Client: What is the target, and where does the minibinder sit?

Consultant: It is the Bacillota enzyme that acetylates the N-terminal alanine of ribosomal protein bS18. The site spans strands, loops and helices, mixing aromatic and charged residues.

Client: The target sequence is: MLVRGIKRDDLDQITEIEKTCFSLPWSRESYERELDNKLAYYQCAEENGVVMGYMGMWRILDECHITNVAVLPQYRKKGVATHLINKMIEICKCSEITQMTLEVRESNIPAINLYKKFGFLEHGKRPRYYQAPIEDAIIMWKRI

The starting binder is: QRSISKAQAWLVVYERAMELWDQAKAEGSERAERIIAKLKVIFAELERIKAASPEVRAFLAAQ

A model of the two together, with the target as the first chain:
């Protein structure tokens, strides 16, 4: 398993993962523009040219805000998300980043527990943040 | 494992940048002035993203 920065050639696979994983997927055009987003950092996990998952974050000063984490259903429970999170933490440690933050559905107990394992702590909520269905987000922060 | 829309990501980041701006203005130190200078660049990038993203503009108009 290789974790690496995303490239334009990955966008077909990334947009297919978006459609598979999310009710409100980011468009292909959105990801094309994301390649030019100076705040953005994206990594994918791939094996033999097959993108199994990806993760993105936007940097503000010394903070990174995780925006997307997705793993194809057939590759779940194989450590893909763990490898992506480890890589992002490594990138932050090698930079002047002091904190990471994310939002997660209140009902997504497995993801919350995974983030806690990486040292993210619950810090608040965003009411009615998610759609389809409507749900609160838990805000989590990690110090680097 | 989940995505937020690009518009939600934009708004979260924008609101956090505004919070950091308000904190820096209240502090009023030389360090705070450097933070404000960096935030101006970040706001310019956020405006560029909004201008290029119809989905972001539509989301904000509905708020």
């Amino acid at each position: 398993m290789l974790v690496r920065g995303i490239k334009r050639d990955d966008l077909d696979q990334i947009t297919e993962i978006e459609k598979t994983c999310f009710s409100l997927p980011w468009s292909r055009e959105s990801y094309e523009r994301e390649l030019d987003n100076k705040l953005a950092y994206y990594q994918c996990a791939e094996e033999n040219g097959v993108v199994m998952g990806y993760m993105g974050m936007w940097r503000i000063l010394d903070e990174c805000h995780i925006t997307n984490v997705a793993v194809l259903p057939q590759y779940r429970k194989k450590g893909v998300a763990t490898h992506l999170i480890n890589k992002m933490i490594e990138i932050c440690k090698c930079s002047e980043i002091t904190q990471m933050t994310l939002e997660v559905r209140e009902s997504n107990i497995p993801a919350i527990n995974l983030y806690k394992k990486f040292g993210f702590l619950e810090h608040g909520k965003r009411p009615r943040y998610y759609q389809a269905p409507i749900e609160d987000a838990i805000i989590m922060w990690k110090r680097i | 494992q989940r995505s937020i829309s690009k518009a939600q990501a934009w708004l979260v980041v924008y609101e956090r940048a505004m919070e950091l701006w308000d904190q820096a203005k209240a502090e009023g130190s030389e360090r705070a002035e450097r933070i404000i200078a960096k935030l101006k660049v970040i706001f310019a990038e956020l405006e560029r993203i909004k201008a290029a993203s119809p989905e972001v503009r539509a989301f904000l108009a509905a708020q």

Consultant: All structures and outcomes here are predictions, so experiments might tell a different story.

Client: In the binder's opening loop, Ser5 only grazes target Trp26. What does Ser5Ile do?

Consultant: The design ranks far lower than the start, which remains the incumbent. No reliable pose emerges, so contacts cannot explain the drop. Perhaps a bulky, branched residue fits poorly just before the first helix.

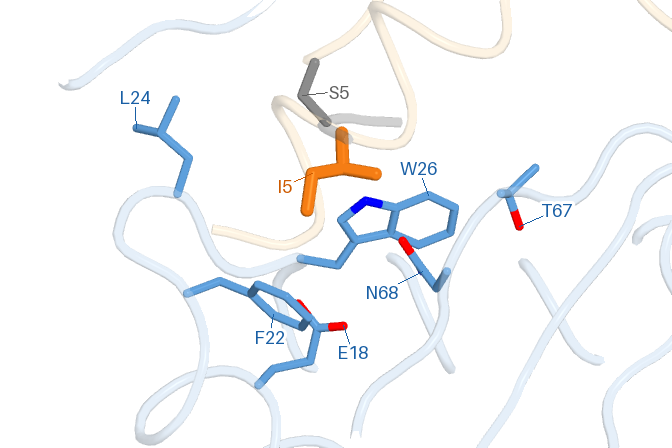
Ser5Ile is overlaid on the earlier pose near target Phe22 and Trp26, with the old side chain gray, the new one orange and target residues blue. Here and below, any dashes link polar atoms that lie close in one sampled model; the text goes by what most predictions agree on, which may be fewer bonds.

Client: And Gln1His + Lys6Pro? Gln1 brushes target Phe22, Val69, Ala70 and Asn108. Lys6, in the first helix, meets target Trp26 and Ser30 and pairs with Glu34, close to the like-charged Arg33.

Consultant: It ranks about level, so the incumbent stays. His1 hydrogen-bonds to target Val69, Glu103 and Tyr115, while Pro6 keeps only the Trp26 contact. Gains and losses may cancel.

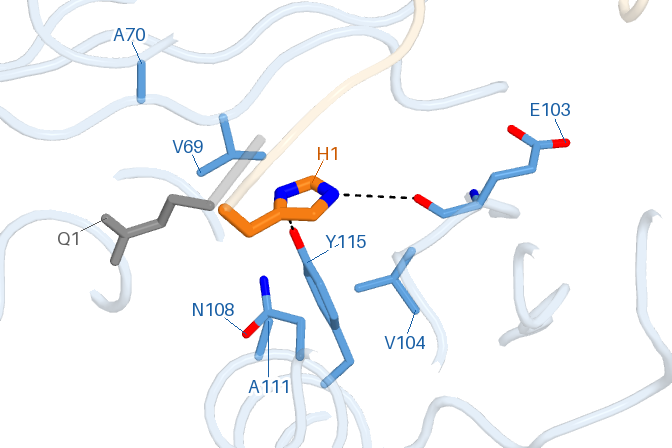
Gln1His is shown with target Val69, Glu103 and Tyr115.

Client: Ala9, in the first helix, scarcely reaches target Trp26, Trp58 and Thr67. How does Ala9Ile fare?

Consultant: It ranks far higher and becomes the incumbent. Isoleucine rests against all three, probably filling a largely hydrophobic space that alanine's methyl group leaves open.

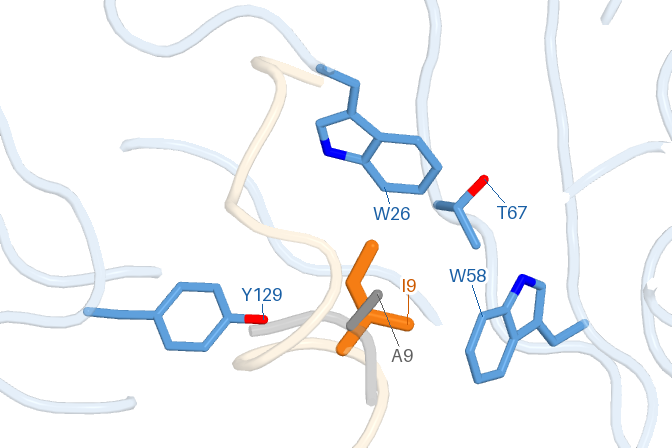
Ala9Ile is shown with target Trp26, Trp58 and Thr67.

Client: What about Ser3Asp + Lys6His? Loop residue Ser3 touches target Phe22 and hydrogen-bonds to Asn68. Lys6 now adds target Trp58 to its earlier partners.

Consultant: The pair is expected to make little difference and is not kept. Asp3 bonds to target Ser23 and forms a salt bridge with Arg105, while His6 retains both tryptophans and hydrogen-bonds to Glu34. The new polar contacts may merely replace the old.

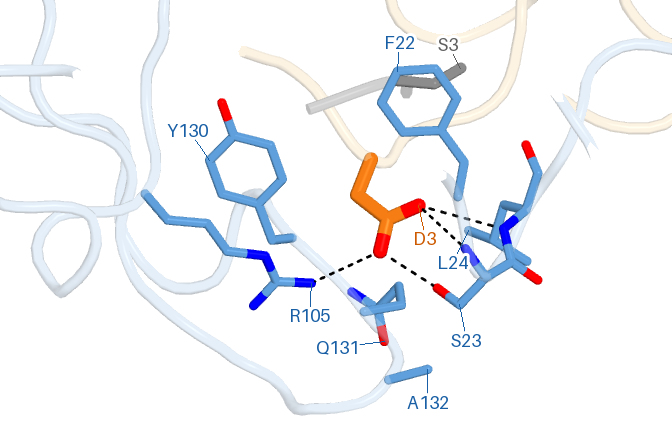
Ser3Asp is shown with target Phe22, Ser23 and Arg105.

Client: Val13, in the first helix, lies against target Trp58, Ile60 and His65. What happens with Val13Trp?

Consultant: This is expected to be a much weaker binder, so valine stays. Tryptophan also reaches target Thr67, but binder Lys6 and Trp10 both lose target Trp58. The large ring probably crowds its neighbors out of place.

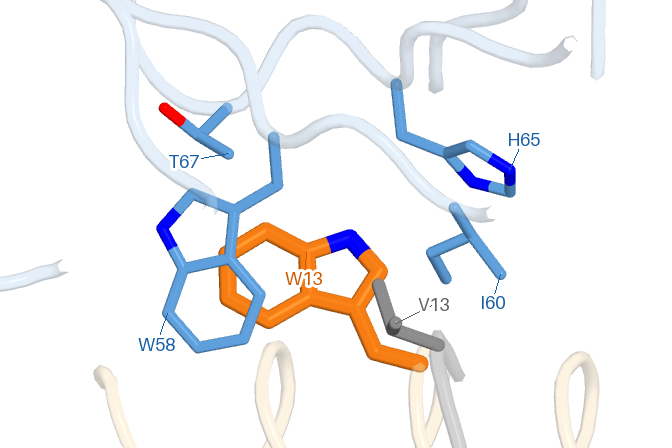
Val13Trp is shown with target Trp58, Ile60, His65 and Thr67.

Client: In the second helix, Arg48 hydrogen-bonds to the backbone of target Asp36. What about Arg48Trp?

Consultant: The ranking hardly moves, and the incumbent stands. Tryptophan leans on Asp36 instead, apparently trading one modest contact for another.

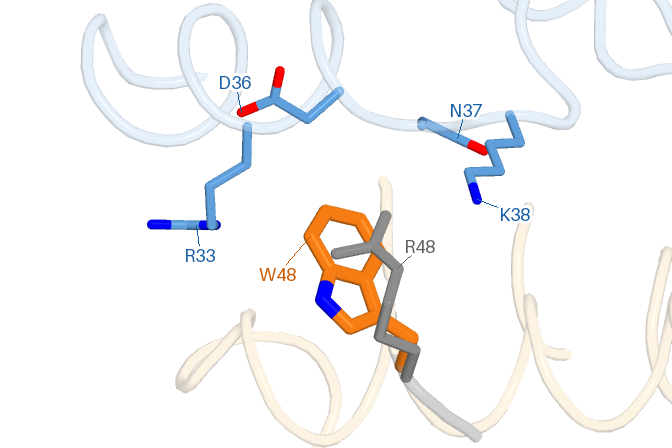
Arg48Trp is shown with target Arg33, Asp36 and Asn37.

Client: Leu20, in the first helix, meets target Leu61. How does Leu20Gly compare?

Consultant: It is expected to hurt greatly and is dropped. Glycine makes no lasting target contact. The likely costs are the lost hydrophobic pairing and a less stable helix, since glycine makes the backbone more flexible.

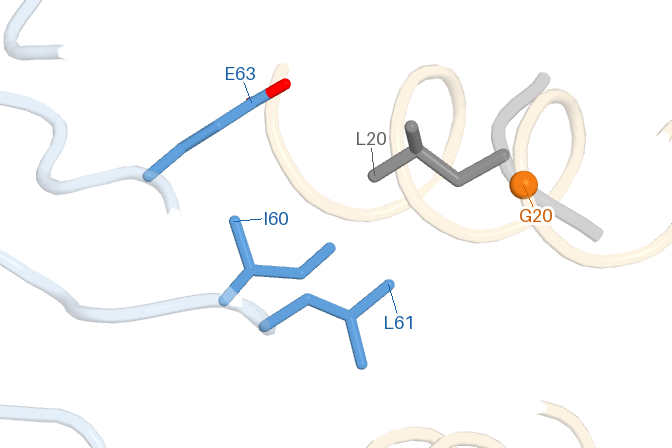
Leu20Gly is shown with target Ile60, Leu61 and Glu63.

Client: And Arg2Leu + Ile9Lys? Loop residue Arg2 touches target Phe22, and Ile9 contacts target Trp26, Trp58 and Thr67.

Consultant: That design ranks lower, leaving the incumbent in place. Leu2 moves to target Val69, Ala111 and Tyr115. Lys9 forms a salt bridge with target Glu103 but leaves both tryptophans. Losing that hydrophobic fit may be the cost, though neither change is isolated.

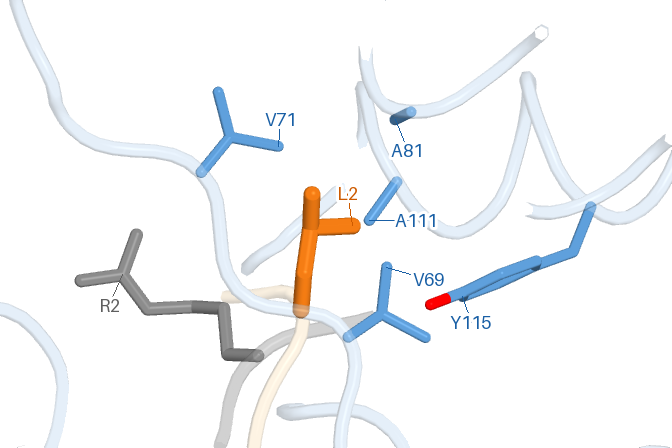
Arg2Leu is shown near target Val69, Ala111 and Tyr115, with the old binder overlaid on the new pose.

Client: What of Arg2Ile + Val12Gln? Arg2 still meets target Phe22, while Val12, in the first helix, sits against target Arg126 and Tyr129.

Consultant: Together they are expected to hurt, so neither is kept. Ile2 settles among target Val69, Leu102, Val104 and Tyr115, and Gln12 hydrogen-bonds to target His65, Glu103 and Tyr129. Binder Ile9, however, loses target Trp26. That loss, burial of a polar group or removal of the arginine could each contribute.

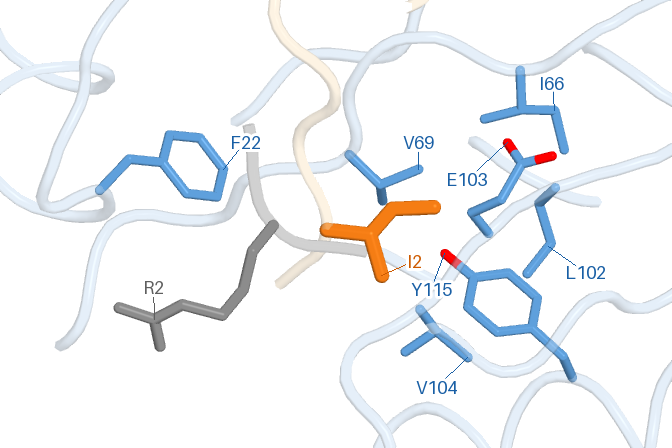
Arg2Ile is shown with target Val69, Leu102, Val104 and Tyr115.

Client: How about Lys6Pro + Glu15Asn? Lys6 contacts target Trp26, Ser30, Glu34 and Trp58, near Arg33. Glu15, in the same helix, has no consistent target partner.

Consultant: This design ranks higher and takes over as incumbent. Pro6 touches only target Trp26, Asn15 stays free of the target, and binder Ser53 replaces Ala52 in contacting target Arg33. Proline may steady the start of the helix and relieve charge repulsion. Yet it brings no net gain alongside Gln1His, so the credit belongs to the pair.

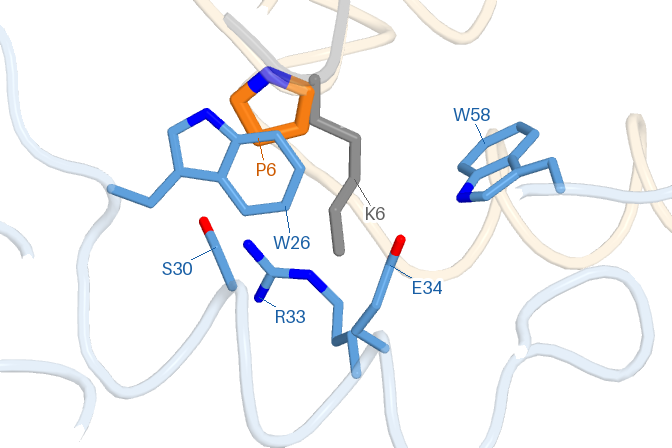
Lys6Pro is shown with target Trp26, Arg33 and Glu34.

Client: Loop residue Ile4 lies against target Tyr129 and Tyr130. What does Ile4Gly do?

Consultant: The result is expected to be a stronger binder and is the new incumbent. The Gly4 backbone hydrogen-bonds to target Trp26, and binder Gln1 gains bonds to target Glu103 and Tyr115. Glycine's flexibility plausibly lets the loop settle more comfortably.

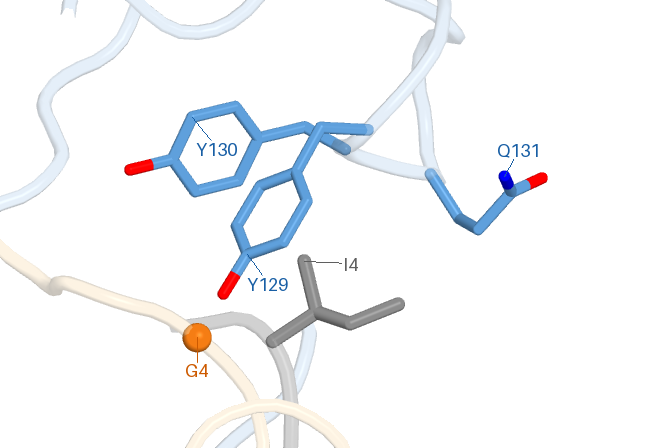
Ile4Gly is shown with target Tyr129, Tyr130 and Gln131.

Client: Besides those bonds, Gln1 touches target Val104 and pairs with the Val69 backbone. What about Gln1Met?

Consultant: It ranks much the same, so glutamine stays. Methionine keeps the backbone pairing and contacts target Ala111, Leu114 and Tyr115. Hydrophobic contact seems to compensate for the lost hydrogen bonds.

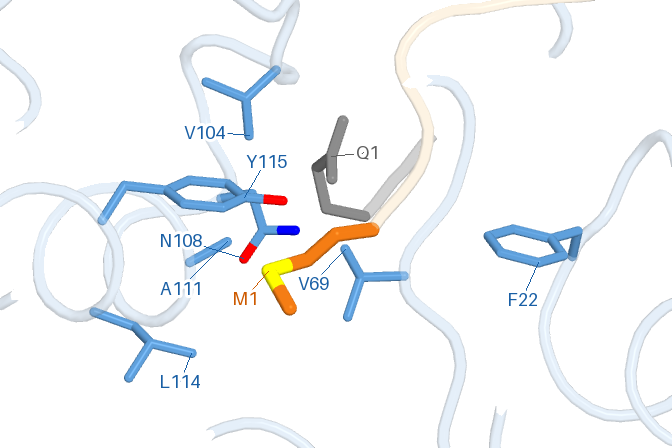
Gln1Met is shown with target Val69, Ala111, Leu114 and Tyr115.

Client: Gln23, in the first helix, has no regular contact with the target. And Gln23Glu?

Consultant: It is expected to be neutral and is not adopted. Glutamate finds no partner either, probably being too distant for its charge to matter.

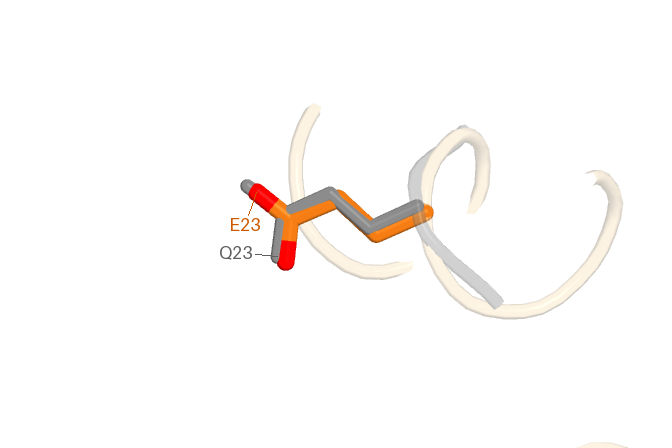
Gln23Glu is shown with no target residue near enough to draw.

Client: In the first helix, Pro6 touches target Trp26 and Trp10 touches target Trp58. How does Pro6Met + Trp10Ile fare?

Consultant: It ranks far lower, and the incumbent holds. Met6 reaches target Trp26, Glu34 and Trp58, and Ile10 still meets Trp58, but binder Arg16 and Ser53 lose target Ile60 and Arg33, respectively. Proline's rigidity, tryptophan's broad surface or both may be missed.

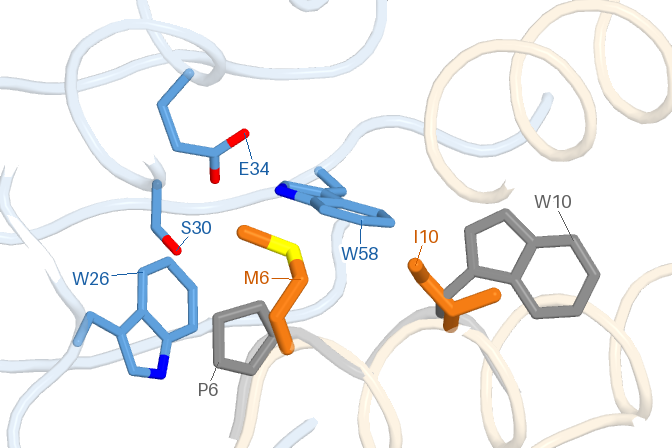
Pro6Met + Trp10Ile is shown with target Trp26, Glu34 and Trp58.

Client: Ala52, ending the second helix, just brushes target Arg33. What about Ala52Ser?

Consultant: The rank is essentially unchanged, so alanine remains. Serine's contact is equally faint, suggesting that its hydroxyl adds little.

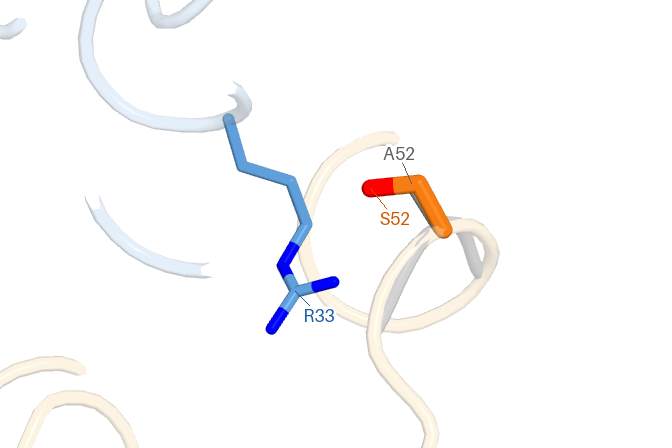
Ala52Ser is shown with target Arg33.

Client: Loop residue Ser3 now hydrogen-bonds to the backbones of target Ile66, Thr67 and Glu103, and to Tyr129. What does Ser3Gln do?

Consultant: It is expected to give a weaker binder and is set aside. Glutamine keeps most of those bonds and reaches target Leu102, but the Ile66 bond disappears, and binder Arg2 loses target Asn68. In this loop arrangement, the shorter serine probably fits better.

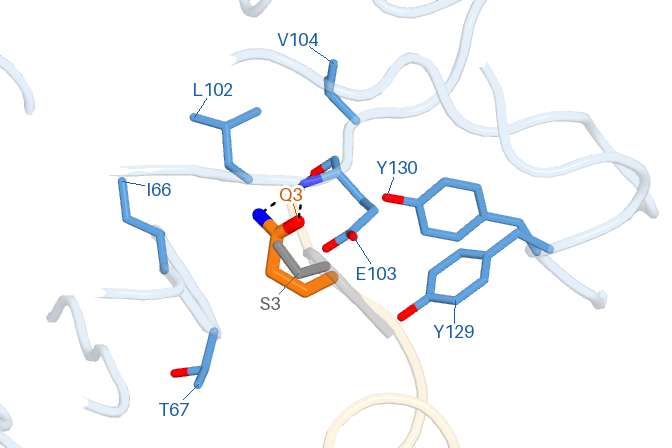
Ser3Gln is shown with target Ile66, Thr67, Leu102 and Glu103.

Client: Which design comes out best overall?

Consultant: The incumbent carrying Ile4Gly + Lys6Pro + Ala9Ile + Glu15Asn. It ranks far higher than the start, and its interface is predicted with confidence.

Its sequence is: QRSGSPAQIWLVVYNRAMELWDQAKAEGSERAERIIAKLKVIFAELERIKAASPEVRAFLAAQ

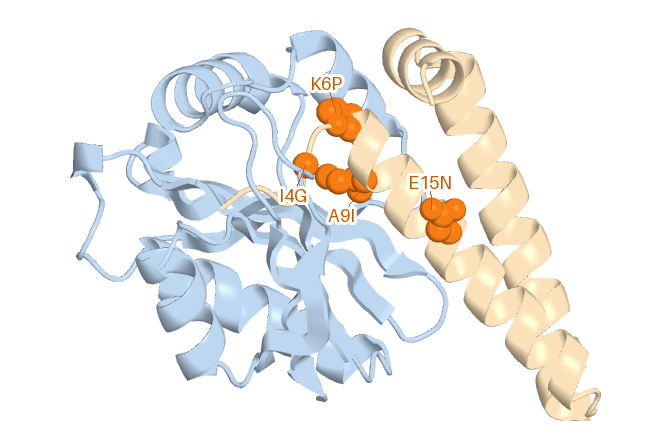
The final complex shows the target in pale blue and the binder in pale orange, with side chains that differ from the start as orange spheres.

Client: So what does this target want from a binder?

Consultant: The predictions favor a closely fitted hydrophobic face on the first helix. That means Ile9 against target Trp26 and Trp58, compact Val13 beside target Ile60 and His65, and Leu20 on target Leu61. They also favor keeping Pro6, Trp10, Val12 and Arg2, though that evidence comes only from paired changes. In the opening loop, they prefer small residues, namely Ser3, Gly4 and Ser5, while position 1 accepts glutamine or methionine.

Binder Arg16 forms a modelled salt bridge with target Glu63, and binder Ile42, Leu46 and Ile49 extend the hydrophobic face, but no change tests them. The substitutions at binder positions 23, 48 and 52 matter little. The predictions argue against extra bulk at 5 and 13, glutamine at 3, glycine at 20 and, less certainly, polar side chains at 9 and 12.